The target is the YokE-like PH domain-containing protein from Alkalihalobacillus trypoxylicola.

Target sequence: MLPIVKQKCVEIRQEIHWTEKRIIESSFHIILDKKQLLIKDEKIPISKILDISYRIDQKQSSIGYLYLHTIHGVRTFHIREDPTYFIEIFKKIRSETEQYG

Starting antibody Fv, each chain numbered sequentially from its first residue: VH: QVQLVESGPGLVQPSQSLSITCTVSGFSLTEYDVHWVRQSPGKGLEWLGVIFSEGLTFYNAAFISRLSITKDNSKSQVFFKMNSLQPNDTAVYYCDRENNEAHALDYWGQGTLVTVSA VL: DVLMTQSPLSLPVSLGDQASISCRSSQTDLKSVLLLLLEWYLQKPGQSPKLLIYKGSNRFYGVPDRFSGSGSGTDFTLKISRVEAEDLGVYYCFQSPVSQSTFGGGTKLEIK

The two are predicted to dock like this:
């Protein structure tokens, strides 16, 4: 399985070490192929994804949000990179696969 | 300034393994994905695989059984290993950076020629 | 497998000519996506390939505006409005396809 498109997401956590607060950031990609979205070890069929939306937070050093609207609820991811290309590809793939829904 | 440099063995005997090291500078492997591409007279340019900034890998289906891509972020090195080489694996091997906005290969190494003896 | 077929294989031109290079995908589904996954590269003699066009029609930084990419469905075109000597070399299309990333076979732009 090869990715069609990917979106980089960030994970931000605080650790308290003695008297110091540290901000730890790591990243991963959510990955779309023609059947499903891969989130680390989790696979979500495109048929279960209703929409993908986002909000860019200009006031917080380019940390934004990506919202995955599934039939089971909304999943939220932090993003630093513009997701509009990823969302455009998702919508086109979903539109072409809706032939039997 | 962004640079990628491939270092390989030059000559490989049939059925042996190929190891190439890509040393990068001017960017962090924790922020960019790196691809491998080869170029041969008979098959032109062939995409081989990618390692993402977080370490996840994807491979061309024709190579997945014999190819492994790894990296060491602290050394700024990406490692390419391919097993069971045959003469038709003779090619120039490139490592390439993916631009985060274009999603395309914006910097290529100079390439390293690998010859598999007949 | 998806194949990317380029034509012509060789394109002899005079400097100042308009040039047009075609690339076709054998992909049979998700055709509305394919242009957004298409890239063009130029390899000049003795050099590594260089990115020209990404996402079908966007010029990468430093690429002159005489280059333009377009397409629809499975058919893609790179046009050069006025060929200069620095444009000579081999042009490759590349698609991060729905099933596999694939380069075209190349088109050599050369002087008549």
């Amino acid at each position: 399985m090869l990715p069609i498109v990917k979106q980089k997401c960030v994970e931000i956590r605080q650790e308290i070490h003695w008297t110091e607060k540290r901000i730890i950031e790591s990243s991963f990609h959510i990955i779309l192929d023609k059947k499903q979205l891969l989130i680390k070890d989790e696979k979500i069929p495109i048929s279960k994804i209703l929409d993908i939306s986002y909000r860019i937070d200009q006031k917080q050093s380019s940390i934004g949000y990506l919202y995955l609207h599934t039939i089971h609820g909304v999943r939220t991811f932090h993003i630093r990179e513009d997701p509009t290309y990823f969302i455009e590809i998702f919508k086109k793939i979903r539109s072409e696969t809706e032939q039997y829904g | 300034q962004v640079q990628l440099v491939e270092s390989g063995p030059g000559l490989v005997q049939p059925s042996q393994s190929l190891s190439i090291t890509c040393t990068v500078s001017g960017f962090s492997l924790t922020e960019y994905d790196v691809h491998w591409v080869r170029q041969s007279p008979g098959k032109g340019l062939e995409w081989l695989g990618v390692i993402f900034s977080e370490g996840l890998t994807f491979y061309n289906a024709a190579f997945i059984s014999r190819l492994s891509i790894t990296k060491d972020n602290s050394k700024s090195q990406v490692f390419f290993k391919m097993n069971s080489l045959q003469p038709n694996d003779t090619a120039v091997y490139y490592c390439d950076r993916e631009n985060n906005e274009a999603h395309a290969l914006d910097y290529w190494g100079q390439g390293t020629l690998v010859t598999v003896s007949a | 497998d998806v194949l990317m077929t380029q034509s012509p294989l060789s394109l002899p031109v005079s400097l100042g000519d308009q040039a047009s290079i075609s690339c076709r995908s054998s992909q049979t589904d998700l055709k509305s996506v394919l242009l957004l996954l298409l890239e063009w590269y130029l390899q000049k003699p003795g050099q590594s390939p260089k990115l020209l066009i990404y996402k079908g029609s966007n010029r990468f930084y430093g690429v002159p505006d005489r280059f333009s990419g377009s397409g629809s469905g499975t058919d893609f075109t790179l046009k050069i409005s006025r060929v200069e000597a620095e444009d000579l070399g081999v042009y490759y299309c590349f698609q991060s396809p729905v099933s596999q990333s694939t380069f075209g076979g190349g088109t050599k732009l050369e002087i008549k």

The structures and the binding outcomes described here are all computed, read from predicted complexes at the binding interface; none is measured.

## Step 1: heavy-chain L56->Y / light-chain K55->V

With heavy-chain L56->Y / light-chain K55->V in place, the binder is predicted to fall far behind the parent, which stays as it was. In the parent, L56 in CDR-H2 only grazes target I31, while K55 in CDR-L2 lies against target Y85. The variant gives no dependable placement on the target, so its contacts can't be read. V55 is shorter than lysine and uncharged, which may cost the contact with Y85, but the pair can't be separated.

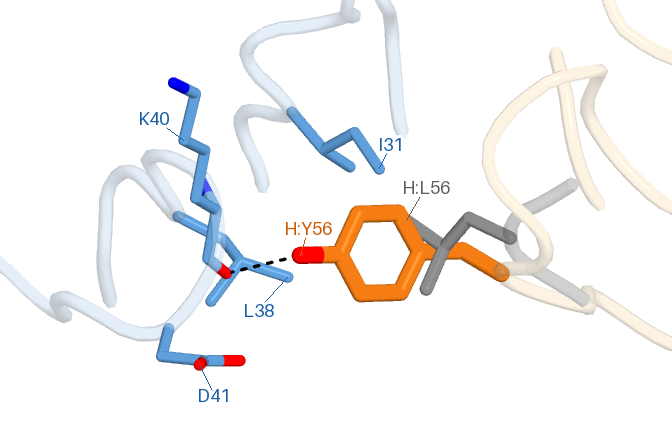
Close-up of heavy-chain L56->Y, with the old side chain in gray, the new one in orange and target I31, L38, K40 and D41 in blue. In every panel, a dashed line is a polar contact in that particular model; the description keeps to bonds found in a majority of the models.

## Step 2: light-chain L35->K / light-chain P97->R

The predicted grip of the light-chain L35->K / P97->R variant on the target tightens, and this design becomes the parent. Position 35, in CDR-L1, has no steady contact before or after. Position 97, in CDR-L3, changes more: P97 merely brushes target P3 and I4, whereas the R97 side chain hydrogen-bonds to the backbone of target L2. Next door, V98 now also packs against target P3 and V5. Arginine's polar, charged end probably allows the new hydrogen bond, which proline's side chain could not make.

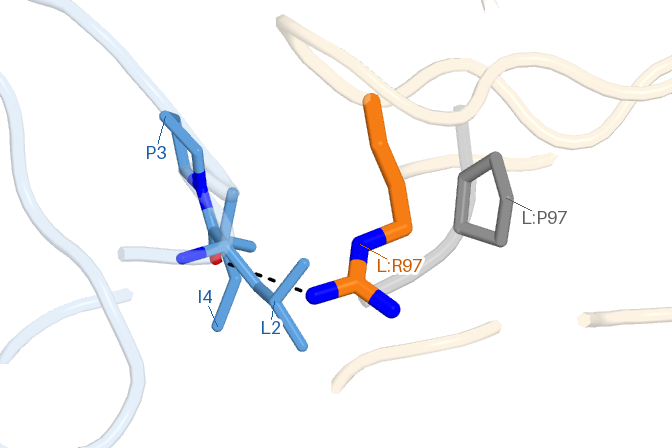
Close-up of light-chain P97->R, with the old binder laid onto the new pose, beside target L2, P3 and I4.

## Step 3: heavy-chain F52->Q / heavy-chain E54->S / heavy-chain E98->Y / light-chain Q100->V

If I had to sum up this four-part set in a word, it'd be worse, and by a large predicted margin; the parent stands. Three of these residues do real work in it. F52 (CDR-H2) packs against target K6, H29 and I31; E54 (CDR-H2) packs on target F28 and H29 and hydrogen-bonds to H29; E98 (CDR-H3) forms a salt bridge with target K6. Light-chain Q100 has only a slight touch on target L2. The model can't settle the variant on the target. Losing two acids and an aromatic ring at once is a likely reason, though no single change can be blamed.

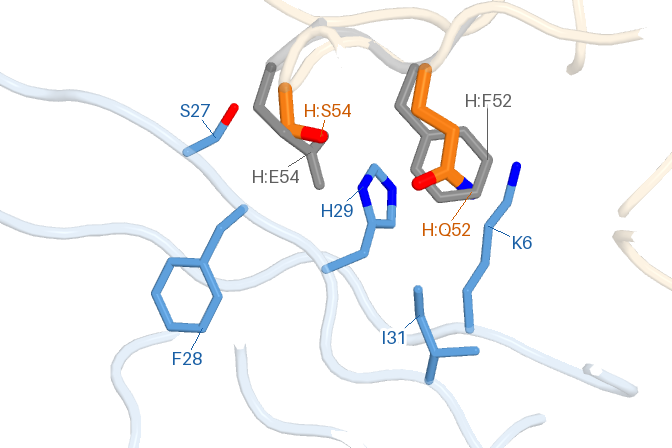
Close-up of heavy-chain F52->Q and E54->S, with the variant laid onto the earlier design's pose, beside target K6, S27, F28, H29 and I31.

## Step 4: heavy-chain F52->L / heavy-chain E101->P

Substitution set heavy-chain F52->L / E101->P; predicted standing against the parent: ahead of it, and carried forward. L52 still packs on target K6 and H29 but gives up I31. Position 101, in CDR-H3, has no steady contact in either design. Light-chain S99 gains a backbone-to-backbone hydrogen bond with target P3. Leucine is smaller than phenylalanine but still greasy, so it plausibly keeps enough of the packing; the contacts don't show which substitution brings the gain.

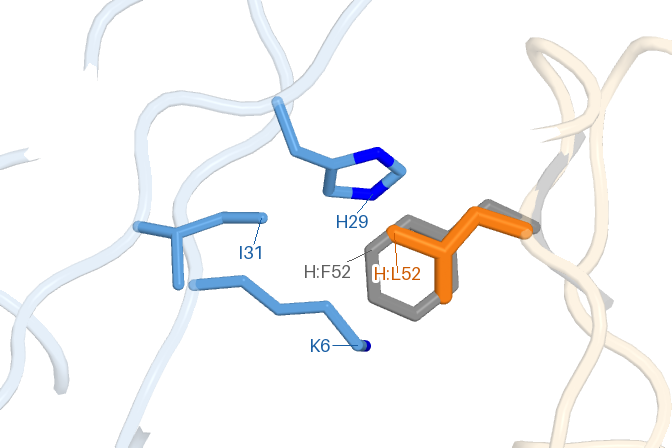
Close-up of heavy-chain F52->L beside target K6, H29 and I31.

## Step 5: heavy-chain D33->Y / light-chain S32->I

Mutant heavy-chain D33->Y / light-chain S32->I; predicted target binding strongly diminished, so the parent is kept. D33, in CDR-H1, forms a salt bridge with target K6. Light-chain S32, in CDR-L1, holds target E96 through both its backbone and its side chain. The variant has no trustworthy pose. Tyrosine carries no negative charge for K6, and isoleucine's side chain can't hydrogen-bond to E96, so either change could hurt.

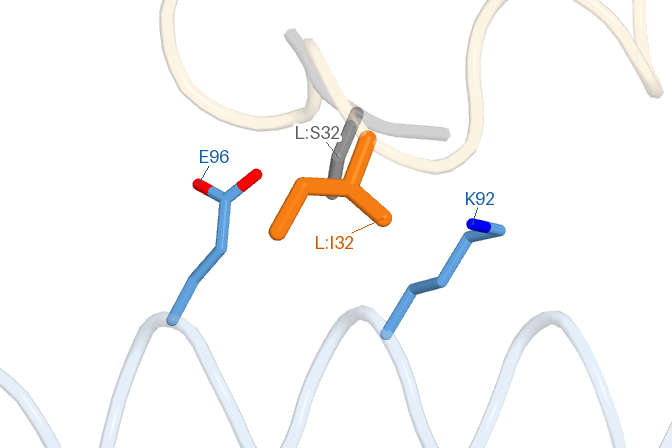
Close-up of light-chain S32->I, with the variant laid onto the earlier design's pose, beside target K92 and E96.

## Step 6: heavy-chain E54->V / light-chain R97->Y

With heavy-chain E54->V / light-chain R97->Y in place, the binder is predicted to underperform the parent by a wide margin and is dropped. E54 brings hydrogen bonds to target H29 as well as packing on F28 and H29. R97 hydrogen-bonds to the backbone of target L2 and packs on I4. The prediction finds no convincing way to dock the variant. Valine can pack but can't hydrogen-bond through its side chain, a probable handicap beside H29; the share owed to R97->Y is unknown.

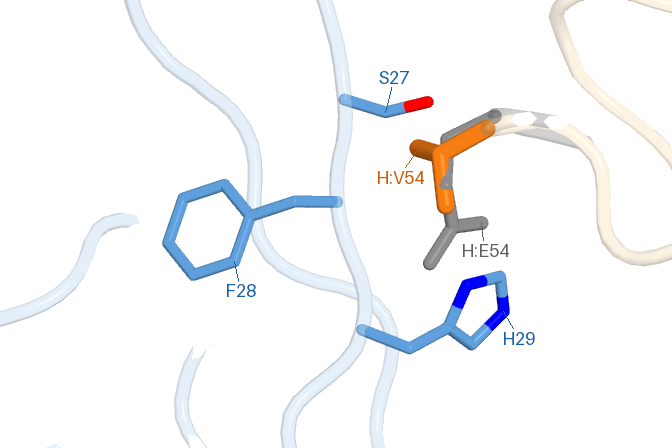
Close-up of heavy-chain E54->V beside target S27, F28 and H29.

## Step 7: heavy-chain S53->N / light-chain V33->W

The predicted grip of the heavy-chain S53->N / light-chain V33->W variant loosens, and the parent remains. In CDR-H2, S53 hydrogen-bonds to target S27; N53 bonds to the S27 backbone and to H29, so little seems lost there. In CDR-L1, V33 packs on target I89 and K92, while W33 keeps K92 but swaps I89 for I4. Around it, L30 loses I93, K31 loses its backbone hydrogen bond to E96, and L37 loses I4. The bulk of tryptophan probably disturbs its neighbors, more than new packing by S99 on P3 and Q100 on L2 makes up for.

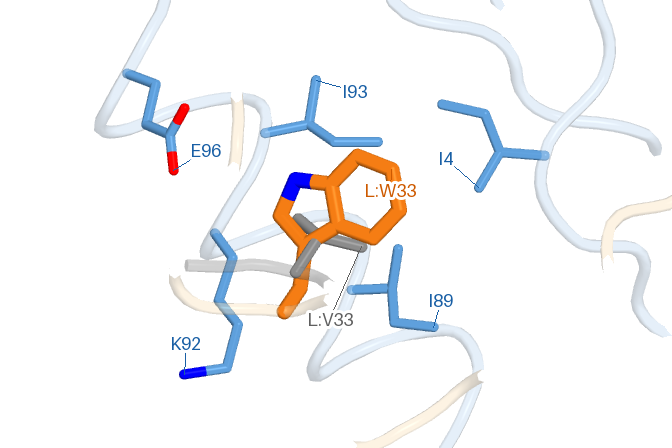
Close-up of light-chain V33->W beside target I4, I89, K92, I93 and E96.

## Step 8: heavy-chain Y32->V / heavy-chain D33->E / heavy-chain S53->P / light-chain R97->N

If I had to sum up this set in a word, it'd be worse, again by a large predicted margin, and the parent holds. E33 keeps the salt bridge with target K6, as its charge would suggest. Y32 loses only a faint touch on target K8. P53 packs on H29 but gives up the hydrogen bond to S27. N97 no longer bonds to the L2 backbone and only skims P3 and I4, while neighboring V98 loses its backbone hydrogen bond with I4 and its packing on V5 and K6. Asparagine's shorter side chain may explain the weaker contact at 97, but the four changes can't be untangled.

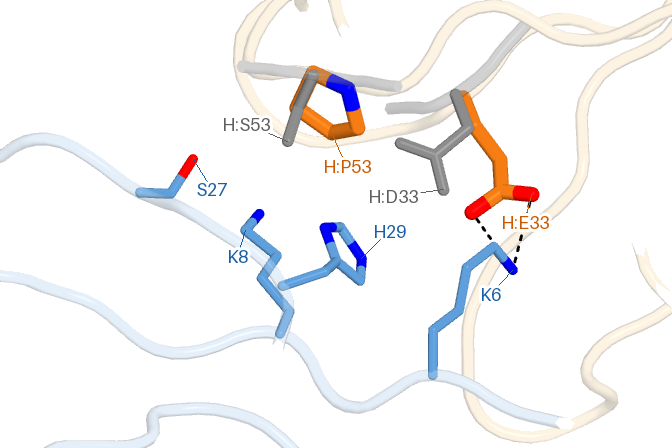
Close-up of heavy-chain D33->E and S53->P beside target K6, K8, S27 and H29.

## Step 9: heavy-chain E54->R / light-chain R97->I

Substitution set heavy-chain E54->R / light-chain R97->I; predicted standing against the parent: far below it, so nothing is carried forward. The same two positions as in step 6 change, and again no reliable complex emerges. E54 offers target H29 a negatively charged partner, and arginine reverses that charge. Isoleucine, for its part, can't replace R97's side-chain hydrogen bond to L2. Both are plausible causes, and neither is isolated.

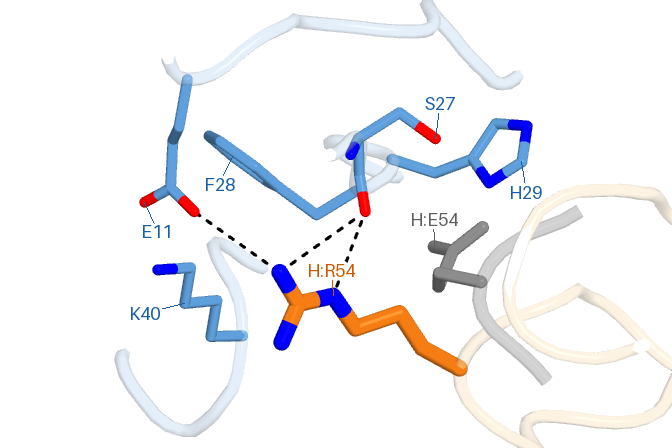
Close-up of heavy-chain E54->R beside target E11, S27, F28, H29 and K40.

## Step 10: heavy-chain F58->Y / light-chain L30->V

Mutant heavy-chain F58->Y / light-chain L30->V; predicted target binding diminished, and the parent stays. Y58, in CDR-H2, packs on target P3 and I31 just as F58 does. The visible losses are in the light chain. L30, in CDR-L1, packs on target K34, I93 and E96 and has a backbone hydrogen bond to E96; V30 keeps only K34. In CDR-L3, V98 loses I4 and S99 its backbone bond with P3. Valine is smaller than leucine, which probably leaves it short of I93.

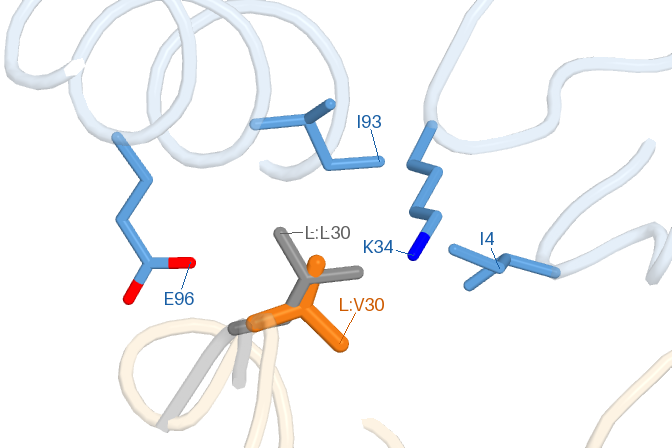
Close-up of light-chain L30->V beside target I4, K34, I93 and E96.

## Step 11: heavy-chain E54->D / heavy-chain P101->K / heavy-chain A102->L / light-chain S96->L

With this four-part set in place, the binder is predicted to outperform the parent, and it takes over that role. D54 keeps everything E54 does: packing on target F28 and H29, and hydrogen bonds to H29's backbone and side chain. That fits, since both residues are acids. Positions 101, 102 and 96 have no steady contact before or after. Nearby, the T30 backbone replaces that of E31 in bonding to K8, S53 switches its hydrogen bond from S27 to K8, and light-chain S99 packs on P3. The contacts don't say which substitution earns the gain.

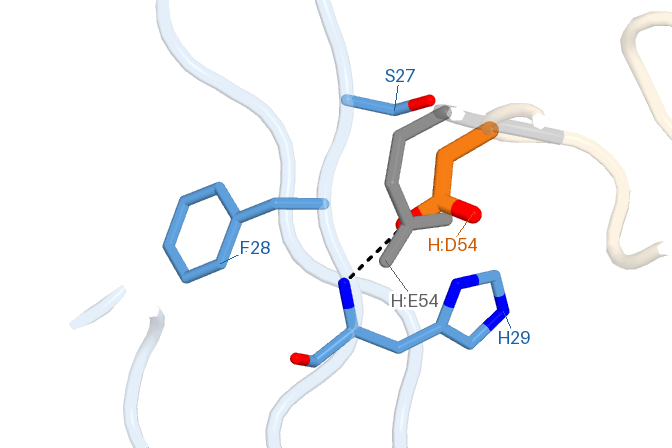
Close-up of heavy-chain E54->D beside target S27, F28 and H29.

## Step 12: heavy-chain L52->E / light-chain K31->R

The predicted grip of the heavy-chain L52->E / light-chain K31->R variant loosens badly, and the parent is retained. E52 still packs on target K6 but leaves H29. In the light chain, R31 loses its backbone hydrogen bond to E96, as do L30 and S32, and L30 also lets go of I93. Swapping a greasy side chain for a charged one probably weakens the packing at 52, even with a lysine close by. Why the light-chain contacts fade is not clear.

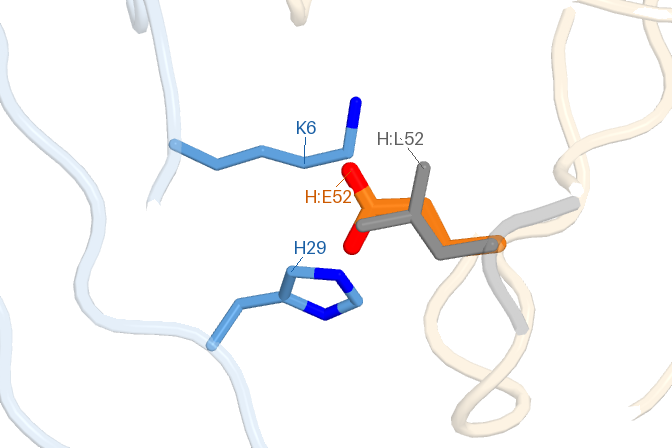
Close-up of heavy-chain L52->E beside target K6 and H29.

## Step 13: heavy-chain E98->W / heavy-chain N100->R

If I had to sum up heavy-chain E98->W / N100->R in a word, it'd be worse, by a large predicted margin; the parent is unchanged. E98 forms a salt bridge with target K6, and N100, also in CDR-H3, hydrogen-bonds to and packs on target E81. In the variant the binder sits differently: W98 has no steady contact and R100 only skims I71 and H72. Tryptophan has no charge to offer K6, a likely part of the trouble.

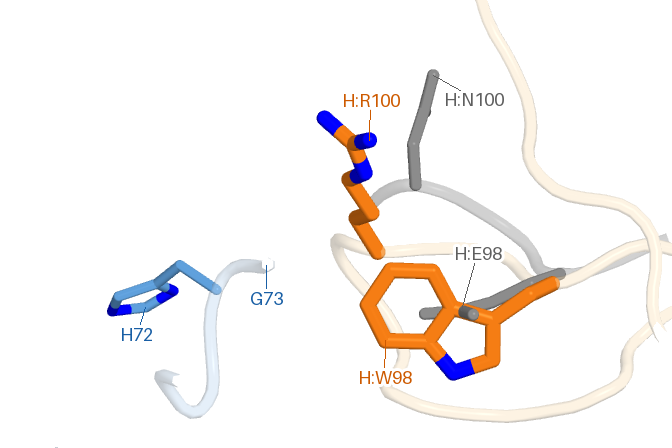
Close-up of heavy-chain E98->W and N100->R, with the old binder laid onto the new pose, beside target H72 and G73.

## Step 14: heavy-chain E31->K / light-chain S99->G

Substitution set heavy-chain E31->K / light-chain S99->G; predicted standing against the parent: about level, so the parent is kept. Residue 31 touches target K8 and E81 only lightly, as glutamate or as lysine. G99 loses the packing on P3 but keeps the backbone-to-backbone hydrogen bond. That bond doesn't need a side chain, which may be why glycine is tolerated.

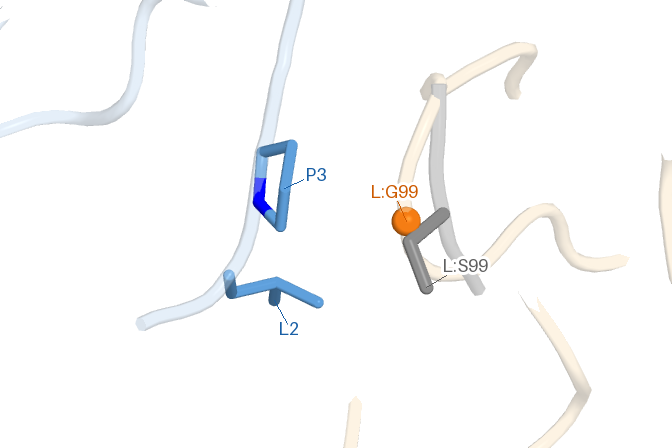
Close-up of light-chain S99->G beside target L2 and P3.

## Step 15: heavy-chain D54->R / light-chain V98->Q

Mutant heavy-chain D54->R / light-chain V98->Q; predicted target binding strongly diminished, and the parent carries on. D54 packs on target F28 and H29 and hydrogen-bonds to H29. V98 packs along P3, I4, V5 and K6 and shares a backbone-to-backbone hydrogen bond with I4. The variant yields no placement worth trusting. Arginine reverses the charge at 54 and glutamine puts a polar group in a mostly greasy spot; both probably hurt.

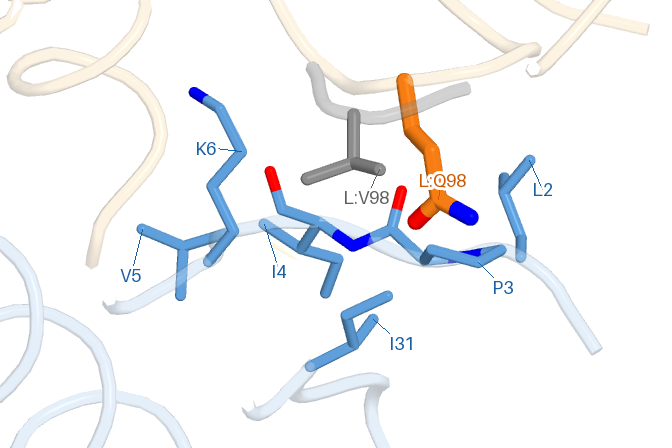
Close-up of light-chain V98->Q, with the variant laid onto the earlier design's pose, beside target L2, P3, I4, V5, K6 and I31.

## Step 16: heavy-chain E31->D / heavy-chain D33->Q / light-chain L30->Y / light-chain S99->W

With this set in place, the binder is predicted to trail the parent by a long way, and the parent survives. D33's salt bridge with target K6, L30's hold on K34, I93 and E96, and S99's contacts with P3 are all put at risk, while E31 has little to lose. No firm pose results. Glutamine is neutral, so the charge pairing with K6 must go; the two bulky aromatics may add to the damage.

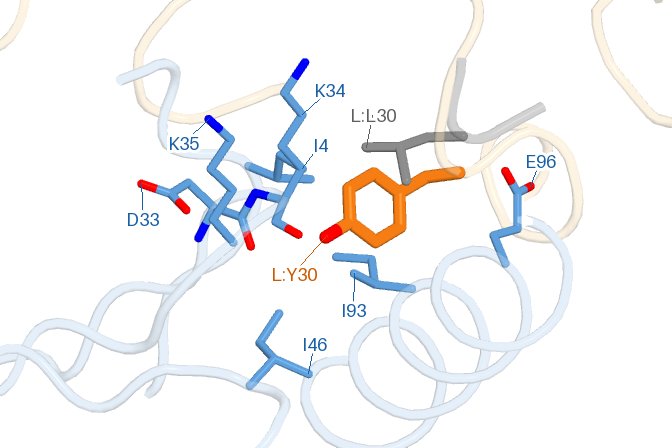
Close-up of light-chain L30->Y, with the variant laid onto the earlier design's pose, beside target I4, D33, K34, K35, I46, I93 and E96.

## Step 17: heavy-chain E98->D / light-chain S32->T / light-chain L36->E / light-chain V98->F

The predicted grip of this four-part variant loosens greatly, and the parent stands. D98 keeps the charge of E98 but not the salt bridge with target K6, perhaps because it is shorter. T32 keeps its side-chain hydrogen bond to E96 but loses the backbone one. In CDR-L1, L36 packs on E88, I89 and K92; E36 gains a salt bridge with K92 but brings a like charge close to E88. F98 packs as V98 does, yet loses the backbone bond with I4. The blame can't be divided among the four.

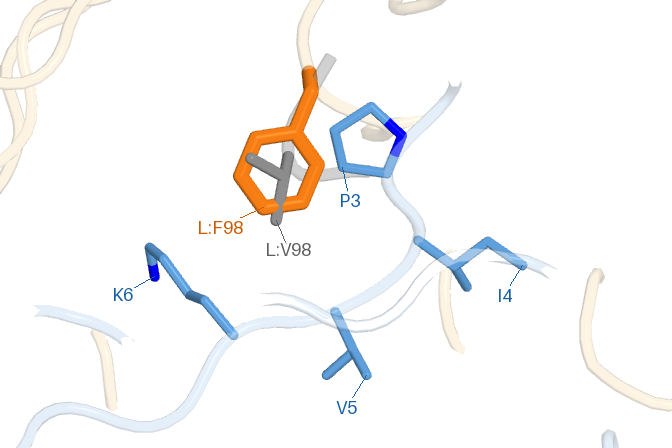
Close-up of light-chain V98->F beside target P3, I4, V5 and K6.

## What this target wants from a binder

The best design is the one from step 11, predicted to be far better than the start, though whether it really binds is unknown: VH: QVQLVESGPGLVQPSQSLSITCTVSGFSLTEYDVHWVRQSPGKGLEWLGVILSDGLTFYNAAFISRLSITKDNSKSQVFFKMNSLQPNDTAVYYCDRENNKLHALDYWGQGTLVTVSA VL: DVLMTQSPLSLPVSLGDQASISCRSSQTDLKSVLKLLLEWYLQKPGQSPKLLIYKGSNRFYGVPDRFSGSGSGTDFTLKISRVEAEDLGVYYCFQLRVSQSTFGGGTKLEIK

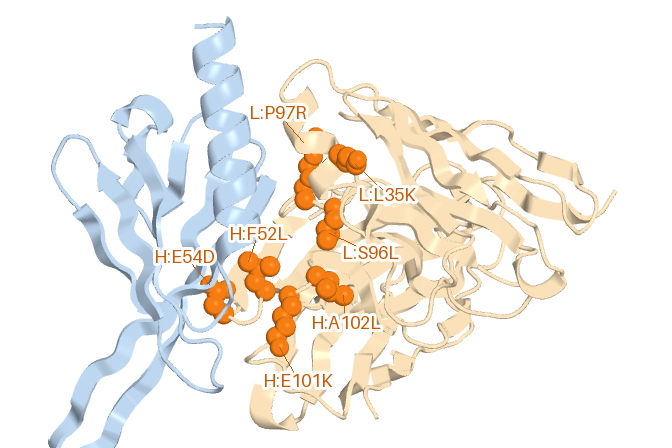
The whole final complex, with the target in pale blue, the binder in pale orange and the side chains that differ from the start as orange spheres.

The predictions favor acids facing target K6, at heavy-chain D33 and E98. Every uncharged replacement tried there sits in a variant that falls far behind. Charge alone may not be enough: E33 keeps its salt bridge and D98 loses it, and both belong to sets that fail.

In CDR-H2, they favor a greasy residue at 52, where phenylalanine and leucine both serve and glutamine and glutamate appear only in failures. Position 54 wants an acid for target H29; serine, valine and arginine all come with large losses. An aromatic at 58 suits target P3 and I31.

In the light chain, CDR-L1 lies along the target helix that includes I89, K92, I93 and E96. Here the predictions favor leucine at 30, a small polar residue at 32, valine at 33 and leucine at 36. In CDR-L3, valine at 98 fits the strand from P3 to K6, and arginine at 97 arrives with a gain, while tyrosine, asparagine and isoleucine there accompany losses. Position 99 looks forgiving of glycine.

What to avoid, then, is removing the acids that face K6 and H29, putting polar or charged groups where greasy packing is needed, and crowding CDR-L1 with large aromatics. Most of these substitutions were made in company, so each lesson is a lean, not a proof.